Q: The target is a bacterial secondary thiamine-phosphate synthase enzyme: MKSILSRQGIETARDSEVIDITDVVKSVVAESGVQDGVVYVTTMHTTTGIMVNEGLTDVEDDILSMLERVSPEIGDYRHQRFLPSDGQMAVNSISHQRSHLTGIQVVFPIVNGSMVMGGRQTIYFAEFDGPLYREYVVHILGV

The starting design is a 78-residue minibinder: GVNIYPIRREYADVLATADAREQFRAARRLVKKLNMLIARVAREDGGTPDGQRLVRQMEAVMLNAFVLFKNLNAALRQ

Here is the predicted structure of the unmutated complex.
Amino acid sequence: MKSILSRQGIETARDSEVIDITDVVKSVVAESGVQDGVVYVTTMHTTTGIMVNEGLTDVEDDILSMLERVSPEIGDYRHQRFLPSDGQMAVNSISHQRSHLTGIQVVFPIVNGSMVMGGRQTIYFAEFDGPLYREYVVHILGV
Amino acid sequence: GVNIYPIRREYADVLATADAREQFRAARRLVKKLNMLIARVAREDGGTPDGQRLVRQMEAVMLNAFVLFKNLNAALRQ
């Protein structure tokens, strides 16, 4: 049983965006040498997400538009204040909400050295509080 | 290192932003940037008078940017 963890850095360019990381994940799986197992893709942050959807710009825009309707950028949020505990100004409630709605992890089987993916599935790193340098992990368990 | 002059210039640029929504976003970004810079300077230079002074100067700018963010949020909410 192998357990392989690969840390990935990514620079985001906008306040909110989704970035196709499918090829990075596939490369890590291929380099691992794992033939049968599972790959976990997990963000390291509470203001980002990992999601799978169709790799089309109009779908991406519609998802971001939906998140704007559910967690509007303009709103009366309690997480918009000075935090005495750590001295920070909280200005990013919507980023936490969108992370919560999107989820932080996706999982794919590995069979015969390849990820088992549907033909229209794209793996995204979702930024909700950018631009920032971010990290996510690709964790592979198997033989 | 870090000094206050570029930070005060960035705040002036936020004030000069004509579009209210873009100004809101710019104010938010400056607050987030200052959260990170203040933590870094406090960790690296917080034991020196110069470092402590820089932290206080940055906190003043951060407060101004935060107040602007809150005022714009209220104005845009209607």
């Amino acid at each position: 049983m192998k357990s392989i963890l690969s840390r990935q850095g990514i620079e985001t360019a906008r306040d909110s965006e989704v970035i196709d990381i499918t090829d990075v994940v596939k490369s890590v799986v291929a380099e691992s040498g794992v033939q049968d197992g599972v790959v976990y893709v997990t963000t390291m942050h509470t203001t980002t997400g990992i999601m799978v959807n169709e790799g089309l710009t109009d779908v991406e825009d519609d998802i971001l538009s939906m998140l704007e309707r559910v967690s509007p950028e303009i709103g009366d949020y309690r997480h918009q204040r000075f935090l005495p505990s750590d001295g920070q100004m909280a200005v990013n409630s919507i980023s936490h909400q969108r992370s919560h709605l999107t989820g932080i992890q996706v999982v794919f089987p590995i069979v015969n050295g390849s990820m088992v993916m549907g033909g229209r599935q794209t793996i995204y790193f979702a930024e909700f509080d950018g631009p920032l340098y971010r990290e996510y992990v690709v964790h592979i368990l198997g033989v | 290192g870090v000094n206050i002059y570029p930070i005060r210039r960035e705040y002036a640029d936020v004030l000069a932003t004509a579009d209210a929504r873009e100004q809101f976003r710019a104010a938010r970004r400056l607050v987030k940037k200052l959260n990170m810079l203040i933590a870094r300077v406090a960790r690296e230079d917080g034991g020196t008078p110069d470092g402590q002074r820089l932290v206080r100067q940055m906190e003043a700018v951060m407060l101004n940017a935060f107040v602007l963010f809150k005022n714009l949020n209220a104005a845009l909410r209607q």

How does it sit?

A: Its second and third helices face the target. The second lays arginines and a lysine against the target's acidic loop residues D15, E73 and D129, while both helices pack against the target's I74, M89 and V91. All structures and binding effects here are computed, not measured.

Q: The first design combines F24W and K70L. Binder F24, in helix 2, packs against target E73 and I74; binder K70, in helix 3, hydrogen-bonds to the backbone of target Q80. Is this variant predicted to be the better binder?

A: No, predicted comparable, so the start stays. W24 keeps both partners, L70 only grazes Q80, and binder R28 trades its salt bridge to target E73 for one to D129. Gains and losses may cancel.

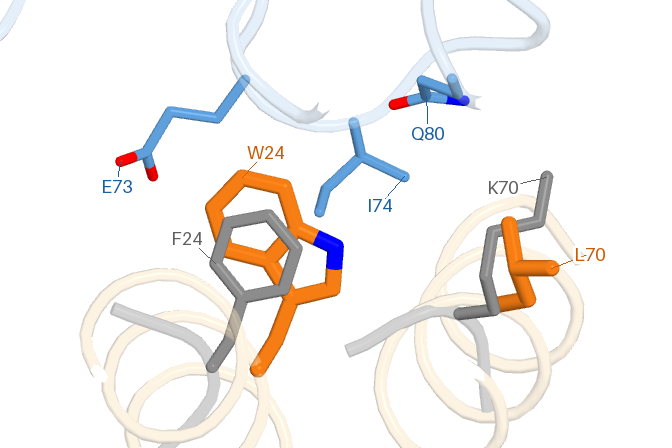
F24W and K70L near target E73, I74 and Q80, with old side chains gray, new ones orange and target residues blue. Throughout, dashed lines are the polar contacts of just the one model drawn; the text goes by what most predictions agree on, which may be fewer bonds.

Q: Next come M62E and L76Y, both in helix 3, where the old residues touch target M89 and I74 respectively. What is the expected affinity change?

A: A decrease. Both contacts survive, though binder R21 loses I74. A carboxylate may sit poorly beside greasy M89, or tyrosine may be too bulky; the edits cannot be separated.

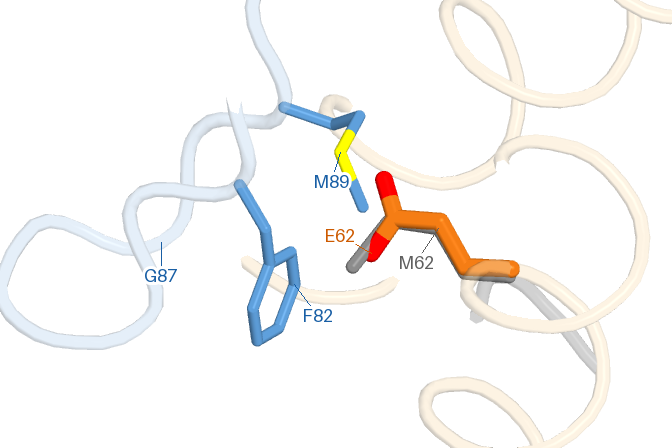
M62E beside target F82, G87 and M89.

Q: Binder F69, in helix 3, rests on target Q80 and V91. Would the F69L variant be expected to bind less well than the best design so far?

A: No, about as well, and it is not kept. Leucine holds V91 but loses Q80, suggesting that the ring's extra reach is dispensable here.

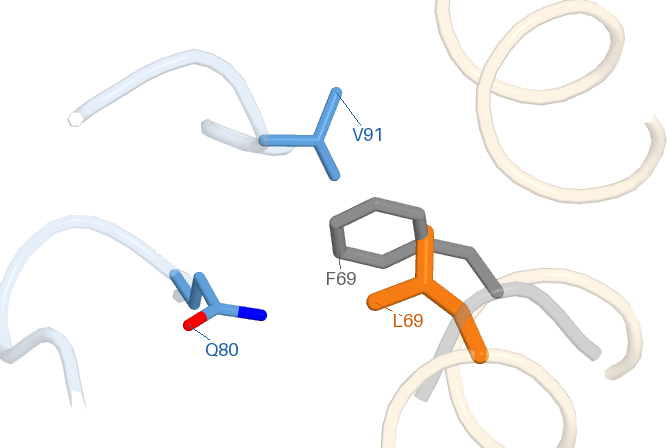
F69L beside target Q80 and V91.

Q: Binder M36, in helix 2, touches target L132. Is M36F predicted to undermine what the best design so far does well?

A: No, it keeps pace, and methionine stays. Phenylalanine finds no stable partner, so the L132 contact probably contributes little.

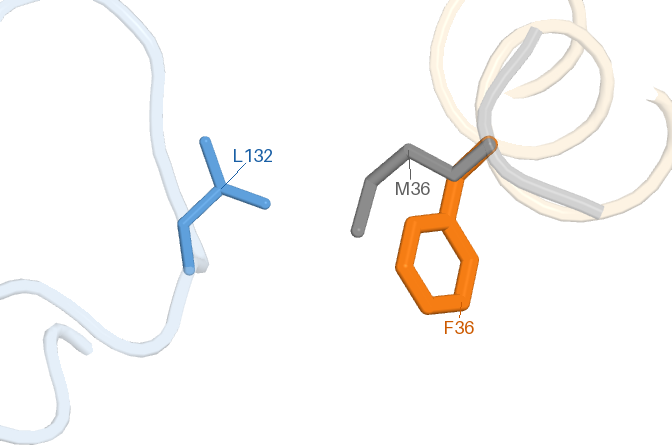
M36F near target L132.

Q: F24L shrinks the binder side chain lying against target E73 and I74. How does it stack up on predicted binding?

A: Roughly level, so it is set aside. Leucine reaches both residues, and binder N73 gains a hydrogen bond to target Q80, but binder R21 loses its target contacts. An aromatic ring seems unnecessary.

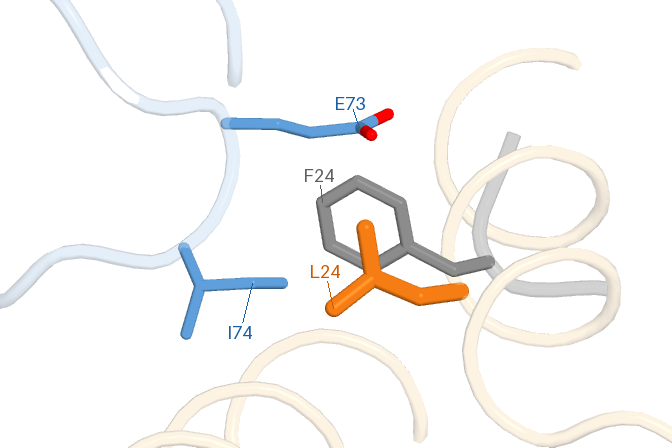
F24L beside target E73 and I74.

Q: M62R replaces the binder methionine that packs against target M89. Is this variant predicted to be the better binder?

A: Yes, predicted better, and it becomes the best design so far. Arginine keeps the M89 packing and adds a hydrogen bond to the backbone of target G87, while binder N35 now packs against M89 too. A long stem tipped with hydrogen-bond donors probably suits a greasy side chain beside exposed backbone.

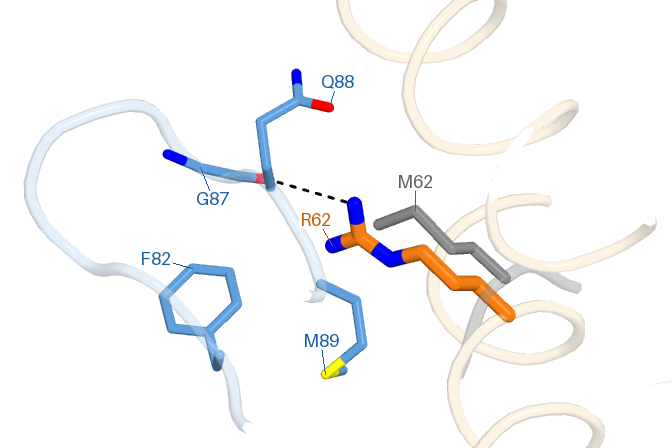
M62R among target F82, G87, Q88 and M89.

Q: Binder T17 sits in a loop, with no lasting target contact. What affinity change is expected for T17V?

A: None to speak of, and threonine stays. Valine also makes no lasting contact, the likely reason it matters so little.

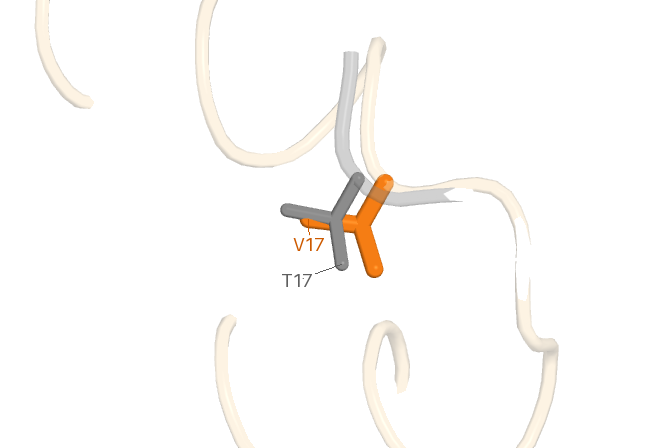
T17V, with no target residue close enough to draw.

Q: Now F24L returns alongside R62, again replacing the ring against target E73 and I74. Would it be expected to bind less well than the best design so far?

A: No, about as well, so F24 remains. Leucine keeps both partners. Binder N73 picks up target I74 as binder R21 lets go of it, perhaps an even exchange.

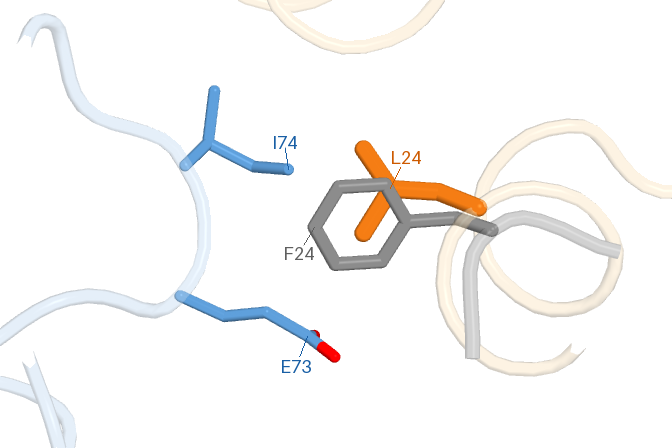
F24L in the R62 design, beside target E73 and I74.

Q: R25H and R29M replace two helix 2 arginines, which form salt bridges with target E73 and D15 respectively. Is the pair predicted to undermine the best design so far?

A: No, it builds on it, and both edits are carried forward. H25 hydrogen-bonds to E73 and packs against it and D15, while M29 rests on D15. Binder K32 gains a salt bridge to D15, though binder R21 loses its own to E73. Thinning a crowded row of positive charges may let the rest pair better, but neither edit can be credited alone.

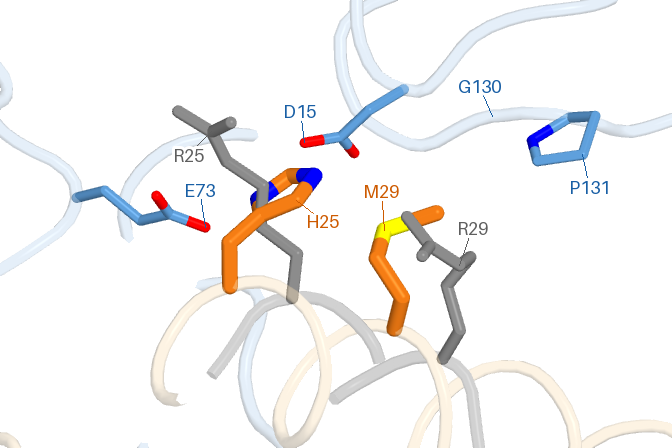
R25H and R29M near target D15, E73, G130 and P131.

Q: H25F swaps that histidine, which touches target D15 and hydrogen-bonds to E73, for a nonpolar ring. How does it stack up on predicted binding?

A: Behind the best design so far. Phenylalanine keeps only D15, and binder R28 stops packing against E73. The target's carboxylate apparently wants a polar partner.

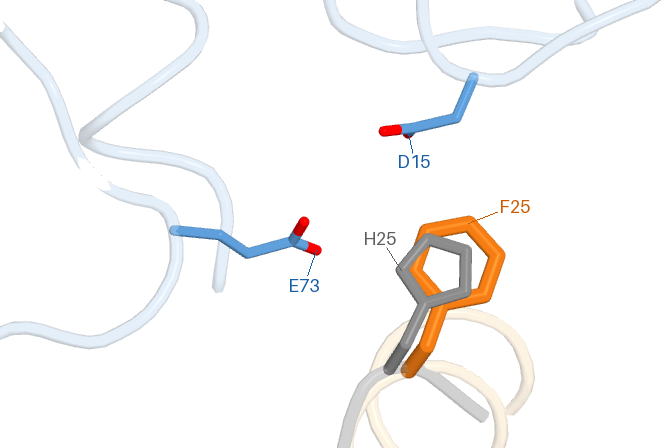
H25F beside target D15 and E73.

Q: With H25, M29 and R62 in place, binder F24 still lies against target E73 and I74. Is the F24L variant predicted to be the better binder here?

A: Yes, predicted better, and it is adopted. Leucine touches only E73, while binder N73 gains I74. The contacts do not really explain the improvement. Since this edit was neutral twice before, its value may depend on the new neighbors.

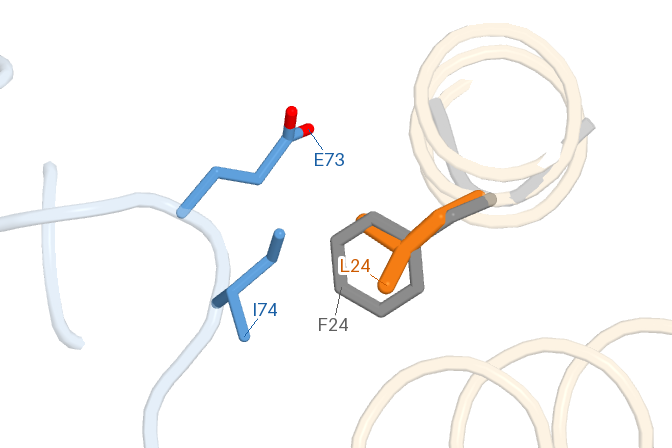
F24L in the H25, M29 and R62 design, beside target E73 and I74.

Q: Next are H25N and N73T. Binder H25 contacts target D15 and E73; binder N73, in helix 3, packs against target I74 and hydrogen-bonds to the backbone of G75. What is the expected affinity change?

A: A large decrease. N25 hardly reaches either acid, and T73 merely rests on G75, without the hydrogen bond or I74. Both replacements may be too short, though their shares of the loss are unknown.

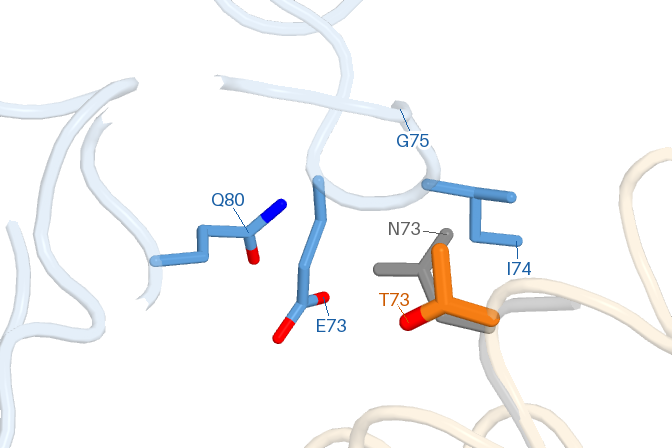
N73T near target E73, I74, G75 and Q80.

Q: Binder R28, in helix 2, forms salt bridges with target D15 and E73 and packs against E73 and V91. Would R28Y be expected to bind less well than the best design so far?

A: Yes, less well. Tyrosine retains only V91, and new contacts along helix 3 do not compensate. Positive charge between the two acids is probably what is missing.

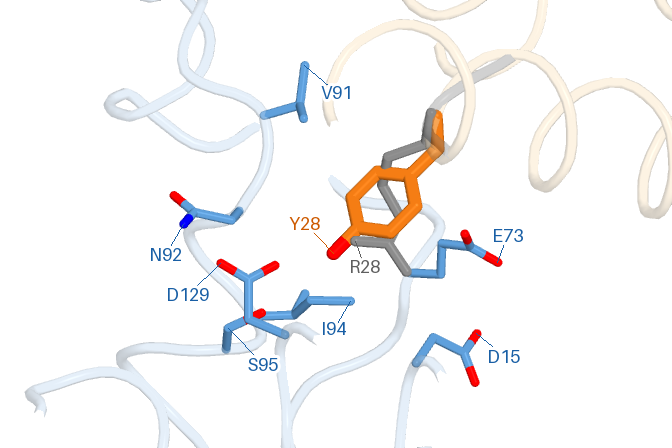
R28Y among target D15, E73, V91, I94 and D129.

Q: R28E reverses the charge of that same arginine bridging target D15 and E73. Is it predicted to undermine the best design so far?

A: Yes, severely. No reliable bound arrangement emerges, so new contacts cannot be described. Repulsion from the target's acids is a plausible cause, consistent with the milder loss for neutral tyrosine.

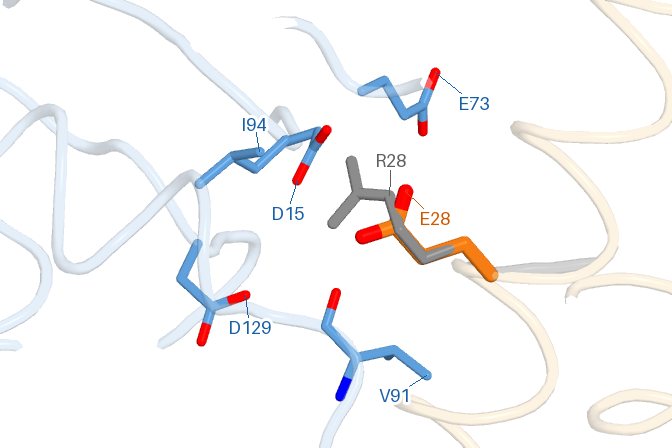
R28E laid onto the earlier design's pose, near target D15, E73, V91 and D129.

Q: Binder F66, in helix 3, spans target Q80, M89 and V91. How does F66L stack up on predicted binding?

A: Far behind the best design so far. Leucine reaches only M89. The broad ring likely fills a space that the smaller side chain leaves open, unlike at binder position 69, where the same swap was tolerated.

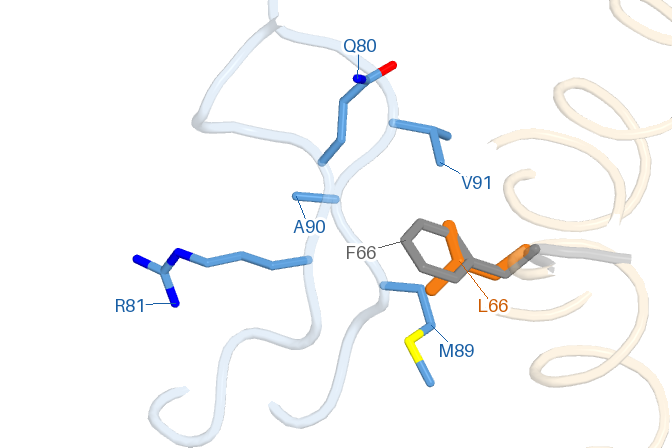
F66L among target Q80, R81, M89, A90 and V91.

Q: N73H replaces the binder asparagine that touches target I74 and hydrogen-bonds to the G75 backbone. Is this variant predicted to be the better binder?

A: No, predicted far worse. Histidine keeps both interactions, adds a hydrogen bond to the backbone of target E73 and packs against G75, so the contacts do not explain the loss. Its ring may fit this loop awkwardly.

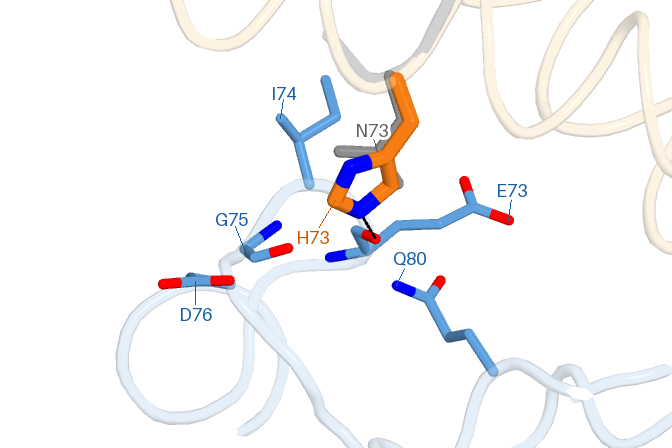
N73H beside target E73, I74, G75, D76 and Q80.

Q: Which design is best overall?

A: The one carrying F24L, R25H, R29M and M62R. It is predicted to bind far better than the start, with a confidently modelled interface: GVNIYPIRREYADVLATADAREQLHAARMLVKKLNMLIARVAREDGGTPDGQRLVRQMEAVRLNAFVLFKNLNAALRQ

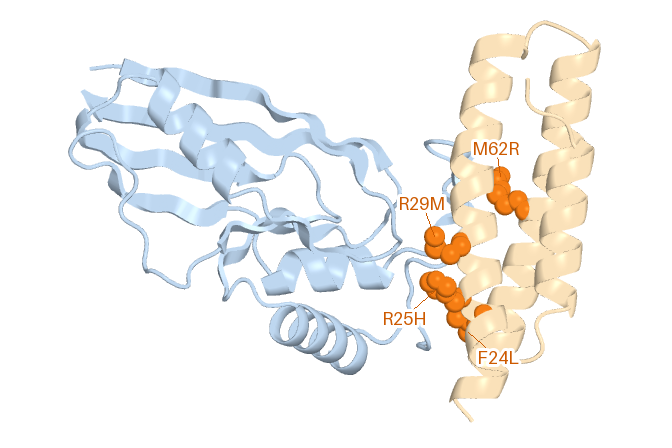
The final complex, with the target pale blue, the binder pale orange and the side chains that differ from the start as orange spheres.

Q: What does this target want from a binder?

A: Facing the target's acidic loops, the predictions favor well-placed charge over sheer amount. That means arginine at binder position 28, bridging target D15 and E73, and a hydrogen-bond donor with enough reach at 25, with histidine there and methionine at 29 favored as a pair. Binder K32 also pairs with target D15 and D129, though it is never varied.

Around target M89 and V91, they favor phenylalanine at binder position 66 and arginine at 62, which also reaches the G87 backbone. Against the target's I74 and G75, they favor asparagine at binder position 73. Leucine at 24 helps only in the later setting, while 17, 36 and 69 tolerate the swaps tried.

The predictions argue against removing or reversing the charge at binder position 28, a nonpolar ring at 25, shrinking 66, and histidine at 73, even though it adds contacts.